# Fitting an antibody to an acidic surface on a DUF6706 protein

Acidic side chains are costly to bury: a binder that displaces their water must offer a charge or hydrogen bond in return. This site, on a DUF6706 family protein from Pedobacter, mixed glutamates and an aspartate with nonpolar patches, so an antibody Fv had to accommodate both. All structures and binding effects here were predicted by a model, and none is an experimental finding.

Target sequence: MTIGNYIKSKLNKFQFSIEDAELEAELINQDLSAATEYTKDHLIPIKKVLISIIPELLLAPDISEGDFSIKYKVDGIKAYYSLLCNDTGLPDIYNPSQDAIVDRSDIW

Starting Fv: VH: EVQLLESGGRLVQPGGSLTLSCAASGFTFGDRSMSWLRQAPGKGLEWVSGILLDGSRTYYAASVKGRFTISRDNSKNTLYLQMNSLTADDTAVYYCAKGGEYLPGIAYLAYWGQGTLVTVSS VL: DIQMTQSPSTLSASVGDRVNITCRASQSIYRHLAWYQQKPGKAPKFLMYKGSYLDTGVPSRFSGSGSGTEFTLTISSLQPDDFATYYCQHVLKPPYTFGQGTKVEIK

A model of the two together, with the target as the first chain:
Amino acid sequence: MTIGNYIKSKLNKFQFSIEDAELEAELINQDLSAATEYTKDHLIPIKKVLISIIPELLLAPDISEGDFSIKYKVDGIKAYYSLLCNDTGLPDIYNPSQDAIVDRSDIW
Amino acid sequence: EVQLLESGGRLVQPGGSLTLSCAASGFTFGDRSMSWLRQAPGKGLEWVSGILLDGSRTYYAASVKGRFTISRDNSKNTLYLQMNSLTADDTAVYYCAKGGEYLPGIAYLAYWGQGTLVTVSS
Amino acid sequence: DIQMTQSPSTLSASVGDRVNITCRASQSIYRHLAWYQQKPGKAPKFLMYKGSYLDTGVPSRFSGSGSGTEFTLTISSLQPDDFATYYCQHVLKPPYTFGQGTKVEIK
Repeated sequence: MTIGNYIKSKLNKFQFSIEDAELEAELINQDLSAATEYTKDHLIPIKKVLISIIPELLLAPDISEGDFSIKYKVDGIKAYYSLLCNDTGLPDIYNPSQDAIVDRSDIW
Repeated sequence: EVQLLESGGRLVQPGGSLTLSCAASGFTFGDRSMSWLRQAPGKGLEWVSGILLDGSRTYYAASVKGRFTISRDNSKNTLYLQMNSLTADDTAVYYCAKGGEYLPGIAYLAYWGQGTLVTVSS
Repeated sequence: DIQMTQSPSTLSASVGDRVNITCRASQSIYRHLAWYQQKPGKAPKFLMYKGSYLDTGVPSRFSGSGSGTEFTLTISSLQPDDFATYYCQHVLKPPYTFGQGTKVEIK
């Protein structure tokens, strides 16, 4: 299974999808390609890709359905997002009590 | 400390060829994608080329595609740009650059070298 | 290829002014935009990614907004260190083209 299909499969479990153009952009920014065969060595970079994607998906205006359906869909993927942040040490933007070390440009 | 040091810029006649080098240190070079960018004197920035960490994919701006070749030697921690069929429009300061730890790709360029000047003039 | 257009090309401002720089893409780039600052004779400095997320150590007076085709870089209270040229760059797919730049000059 390719890295691209792996990521799409993870999002589809929560009834979310991503445009191919955005997925390629996120993968290139993490030094990955969607066409590469998935191996366990890709797991940490892929988690970082998902951490970057999920907040953007939750901003989409086409999140529509009944109130309970929308609430459970959002709660489910936010719970997954929290686990990804714990596994990578990156900050959870929906729980600001966590901090993470970000690579720092020596600009300032 | 990340250091990127470009070299090889000089005066070249139109139609000529030139290879630029970028010596990298302070990080694991083989784990990072790299980019070349340029800036003509008094002009804006132009993204020129990018190469993935293992060299498996290369990317080029339309203005240089077919004339320039990006390559890397991970055993020497060195990035290269082979430039052929040079014209006056290729006169610029050339930078090598890389992304940061959390954004390591070829676009979000957190670290830049000091640049090397290429002048194409008769 | 995706074309990036900045406005204005040059902006004169005083210390303490609020400054807005606009960047327009020829097609939707979603939020895949970076901003850079460059001073004469120096390499560019990375400011922010995804149109609004500041790089570590960038002062909080810098902010970004927008998605799709229209983006804005704002400096809420211009400081002497902020007189520079600012570039936007789309980062959706290669080639990663830049805007032509906006020079912020002292009035």

Numbering runs sequentially along each chain. Binder residues are marked HC (heavy chain) or LC (light chain), and unmarked residues belong to the target. The starting Fv served as the first lead.

## Target D31 and the light-chain rim

The first design, HC S33→R/LC Y96→Q, ranked far worse than the start. In CDR-H1, HC S33 had hydrogen-bonded to target D31, while LC Y96 in CDR-L3 had only grazed I28. Arginine can pair with aspartate but needs much more room than serine. Crowding was plausible, although the model placed the variant too uncertainly to reveal new contacts.

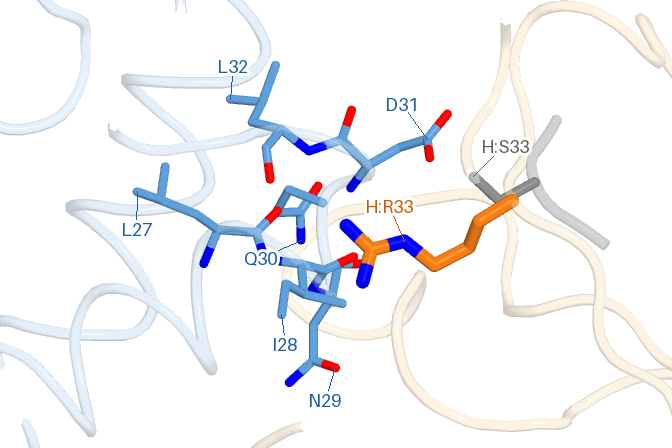
HC S33→R overlaid on the earlier pose near target N29, Q30 and D31, with the old side chain gray, the new one orange and target residues blue. Only one of the repeated predictions is pictured each time, with dashes for its possible hydrogen bonds; the text goes by what most predictions agree on, which may be fewer bonds.

LC L92→K was predicted to bind far more weakly, with no reliable pose. This CDR-L3 leucine had lightly touched target A21 and A25. Such slight contact did not account for the size of the loss, though a long, polar side chain may have been a poor neighbour for two alanines.

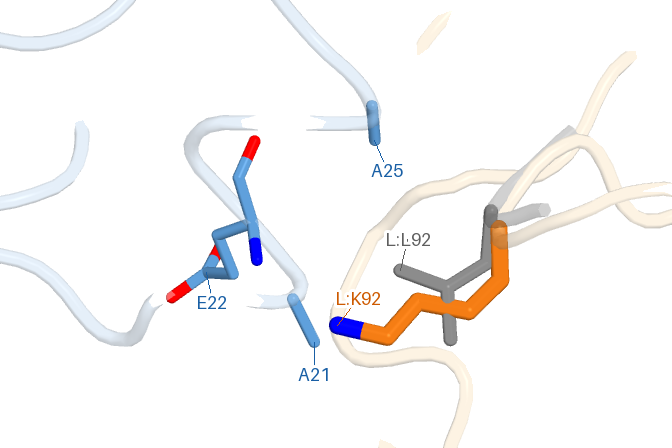
LC L92→K overlaid on the earlier pose near target A21, E22 and A25.

With LC D55→E, the ranking stayed about level and the lead was retained. The CDR-L2 aspartate had brushed target S105. The longer glutamate, equally charged, found no lasting partner as the pose shifted, suggesting that this contact mattered little.

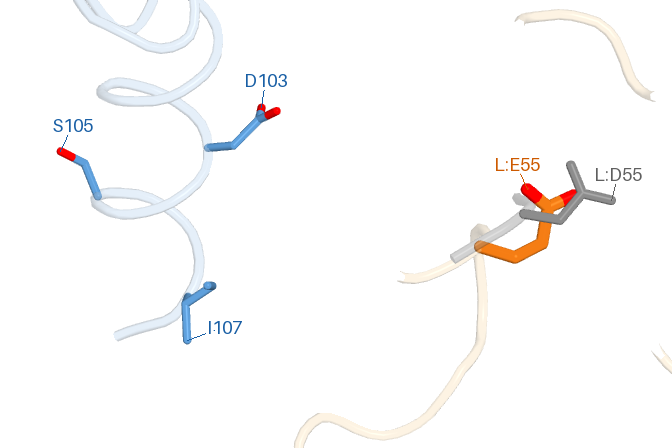
LC D55→E near target D103, S105 and I107.

HC R32→P/LC R31→E/LC L92→Q proved far inferior by the score and could not be placed confidently. HC R32 had lacked a stable partner, but LC R31 in CDR-L1 had formed a salt bridge with target E56, which glutamate would be expected to repel. Proline could also have strained CDR-H1, and glutamine put a polar group beside A21 and A25, so no single cause stood out.

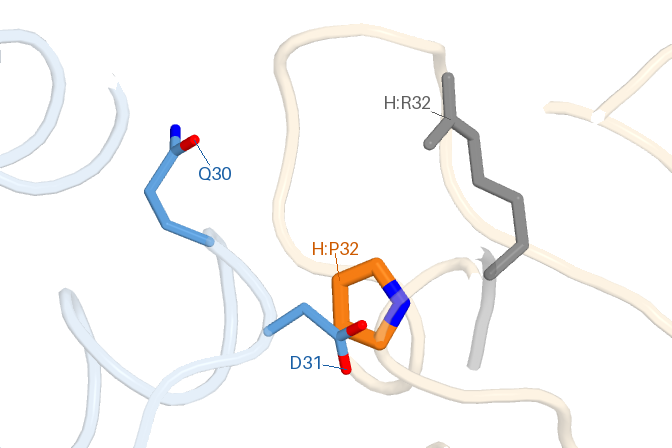
HC R32→P overlaid on the earlier pose near target Q30 and D31.

## The heavy-chain loops around N29 and Q30

HC G105→K/LC L92→R ranked far below the current lead, leaving the pose uncertain. In CDR-H3, HC G105 had made a backbone-to-backbone hydrogen bond with target N29. Glycine permits close approaches and backbone angles that lysine may not, but the design also replaced the already sensitive LC L92.

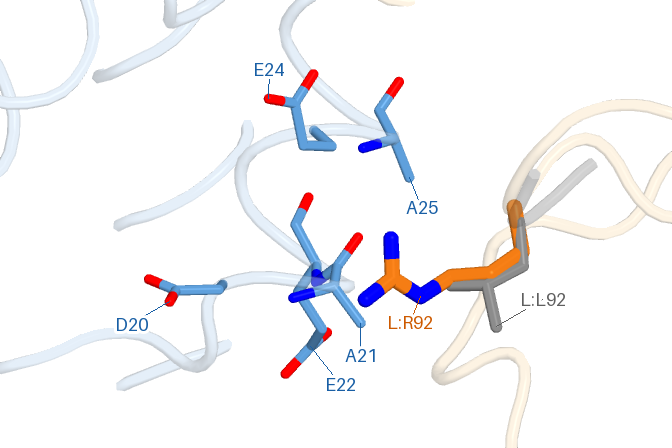
LC L92→R overlaid on the earlier pose near target A21, E22 and A25.

HC R32→G left predicted binding essentially unchanged and was not kept. Neither side chain contacted the target consistently, although the pose moved and LC Y53 came to rest against target I93. The arginine appeared dispensable.

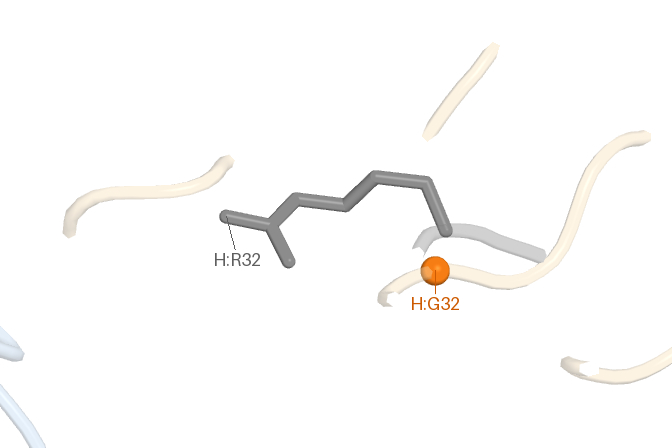
HC R32→G, with the old binder overlaid on the new pose and no target residue near enough to draw.

For HC L103→A/LC Y96→I, the model predicted far weaker binding and gave no dependable pose. HC L103 had only skimmed target N29 and Q30, and LC Y96 had skimmed I28. These contacts explained little; the larger side chains may have supported the binder's own loops.

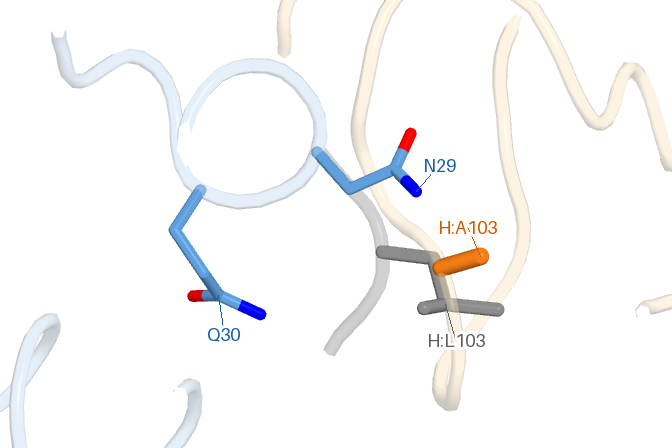
HC L103→A near target N29 and Q30.

HC L52→R/HC G100→R/HC Y108→E was far inferior by the score, again without a trustworthy pose. HC L52 in CDR-H2 had grazed target D31, HC G100 had grazed D103, and HC Y108 had lain against N29. Placing arginines near aspartates did not suffice, perhaps because of their bulk or the loss of the tyrosine ring.

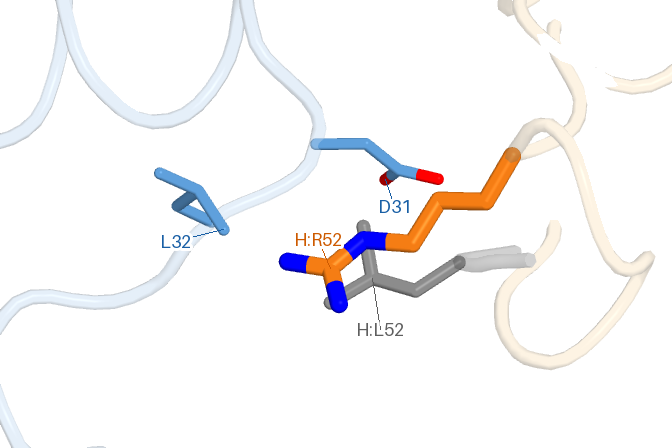
HC L52→R near target D31 and L32.

## The acidic helix and the L90 patch

LC H32→F ranked better and became the current lead. The CDR-L1 histidine had hydrogen-bonded to target E22 and packed against A25 and E26. Phenylalanine gave up the bond but lay against all three. A larger nonpolar ring probably suited the alanine and the carbon stems of the glutamates: even an acidic helix offers hydrophobic surface.

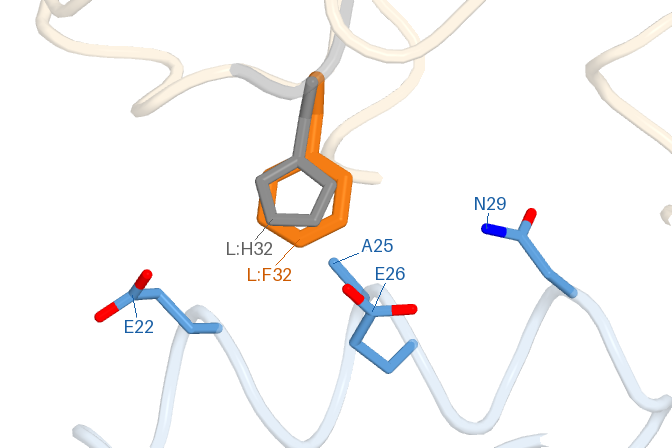
LC H32→F near target E22, A25, E26 and N29.

Built on that lead, HC L52→F/HC Y102→R/HC A107→G was predicted to bind more tightly, and all three substitutions were carried forward. HC F52 covered target D31, as leucine had in the lead, and neighbouring HC L53 gained a backbone hydrogen bond to it. HC R102 preserved the tyrosine's packing on L90 while adding hydrogen bonds to Q30, through its own backbone, and to the backbone of P91. HC G107 lost a faint contact with N29. Arginine's long stem and hydrogen-donating tip plausibly suited this patch, but the credit could not be divided.

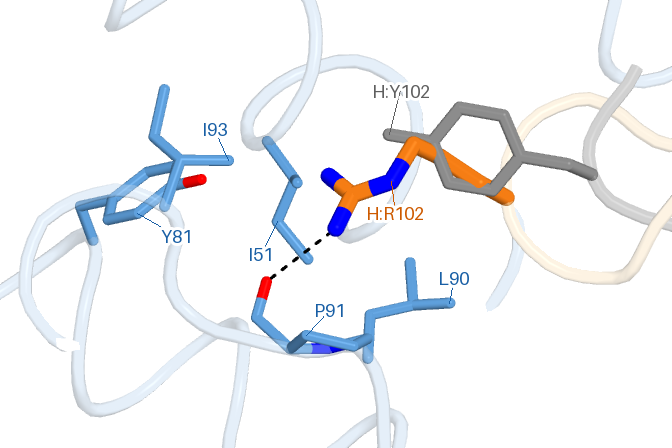
HC Y102→R near target I51, Y81, L90 and P91.

HC Y108→L ranked about even with the current lead, which stayed in place. Leucine only brushed target N29, where tyrosine had packed. As the pose shifted, LC K50 gained a salt bridge with E56, while hydrogen bonds from HC E101 to K48, HC R102 to P91 and LC K50 to the S52 backbone disappeared. The changes may have offset one another.

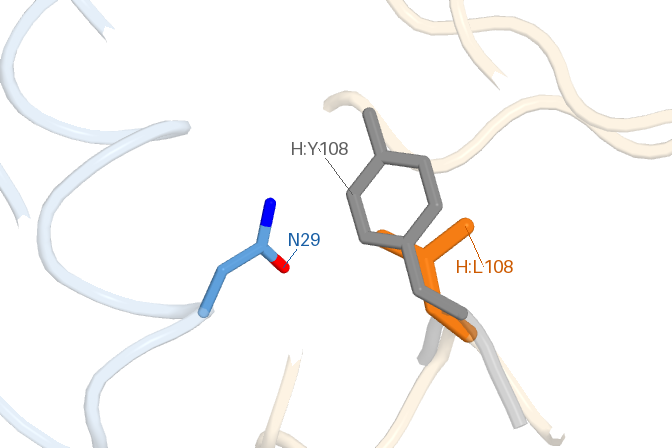
HC Y108→L beside target N29.

## The D31 loop and the contacts around E19 and E56

HC R32→N/HC S33→G was superior by the score and took over as the current lead. In the preceding lead, HC R32 had sat near the like-charged target K48; neutral asparagine instead touched D31 lightly. HC G33 bonded to D31 through its backbone, replacing the serine's hydrogen bond. Less repulsion and a closer fit were both plausible, although removing the arginine alone had changed little in the starting Fv.

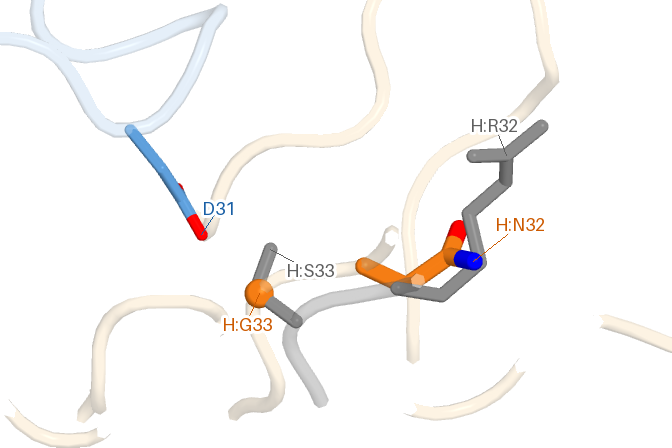
HC R32→N/HC S33→G beside target D31.

Predicted binding was far weaker for HC F52→R/HC P104→S/LC Y53→D. HC R52 stayed on target D31 and hydrogen-bonded to target S33, but lost the ring's contact with L32. HC S104 exchanged packing on Q30 for hydrogen bonds to N29 and Q30. In CDR-L2, LC Y53 had bonded to E56 and packed against I93, whereas aspartate merely brought a negative charge near E56. LC K50 traded packing on E56 for a salt bridge, and HC R102 lost its bond to P91. Repulsion and lost packing probably outweighed the new polar contacts.

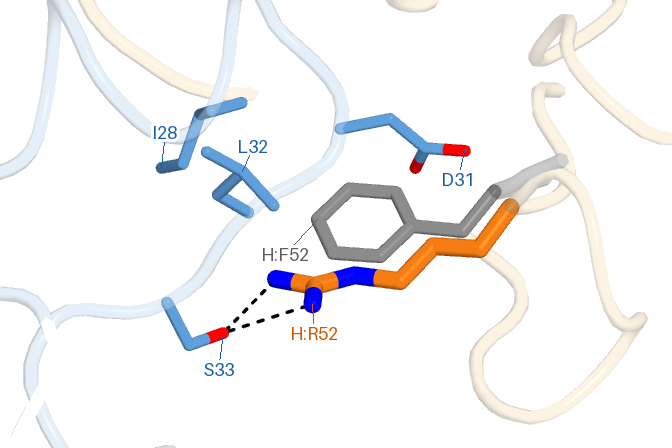
HC F52→R near target I28, D31, L32 and S33.

LC Y30→F made no appreciable difference to the ranking and was not adopted. Phenylalanine kept the CDR-L1 ring against target E19, A21 and E22 but lost the hydrogen bond to E19, suggesting that the hydroxyl added little.

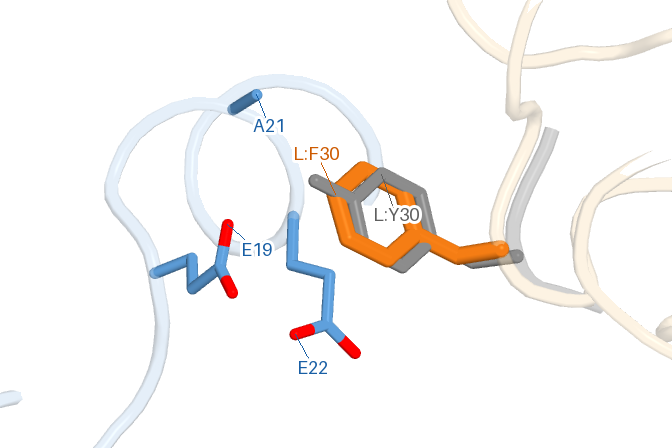
LC Y30→F near target E19, A21 and E22.

HC G33→K/HC R102→S/LC K50→Y ranked far worse, with no credible pose. Lysine added bulk where glycine had bonded to target D31, and serine was probably too short to reach L90 and P91. Tyrosine could not reproduce the salt bridge from LC K50 to E26, and the lysine's contacts with S52 and E56 were also at stake. Any of these could have contributed.

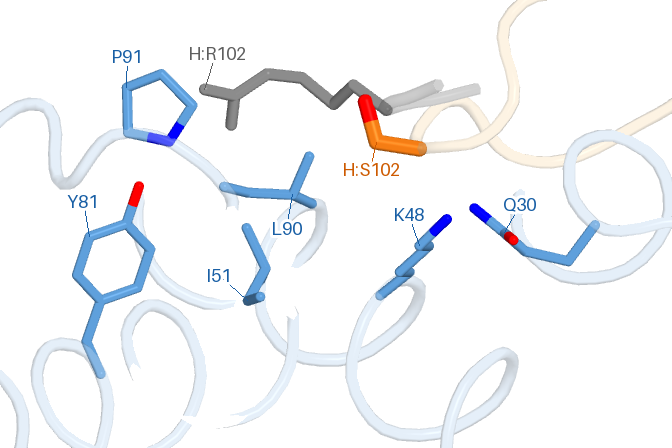
HC R102→S overlaid on the earlier pose near target Q30, L90 and P91.

## What the target asks of a binder

The best design combined LC H32→F with HC R32→N/HC S33→G/HC L52→F/HC Y102→R/HC A107→G. It ranked far better than the start, with a confidently modelled interface.

Its sequence: VH: EVQLLESGGRLVQPGGSLTLSCAASGFTFGDNGMSWLRQAPGKGLEWVSGIFLDGSRTYYAASVKGRFTISRDNSKNTLYLQMNSLTADDTAVYYCAKGGERLPGIGYLAYWGQGTLVTVSS VL: DIQMTQSPSTLSASVGDRVNITCRASQSIYRFLAWYQQKPGKAPKFLMYKGSYLDTGVPSRFSGSGSGTEFTLTISSLQPDDFATYYCQHVLKPPYTFGQGTKVEIK

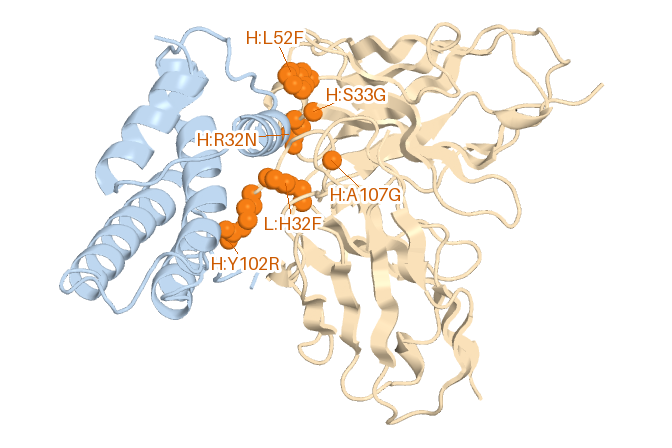
The whole final complex, with the target pale blue, the binder pale orange and side chains that differ from the start shown as orange spheres.

Along the acidic helix, the predictions favored aromatic rings at LC 30 and LC 32, with phenylalanine preferred to histidine at the latter. The best design also retained positive charges at LC R31 and LC K50 for target E56 and E26, and LC Y53 against E56 and I93.

Around target D31, they favored a small HC 33, a neutral HC 32 and a nonpolar HC 52. In CDR-H3, HC R102 reached L90 and P91, HC G105 bonded to the N29 backbone, and HC P104 and HC I106 packed against Q30 and I28. These heavy-chain preferences rested on combined substitutions or retained contacts and were therefore less certain.

The predictions disfavored lysine at LC 92 and, in combined designs, acids facing E56, long basic side chains at HC 33 or HC 52, and replacements of LC Y96. Positive charge appeared useful only where it fitted, and a residue with few contacts was not necessarily safe to change.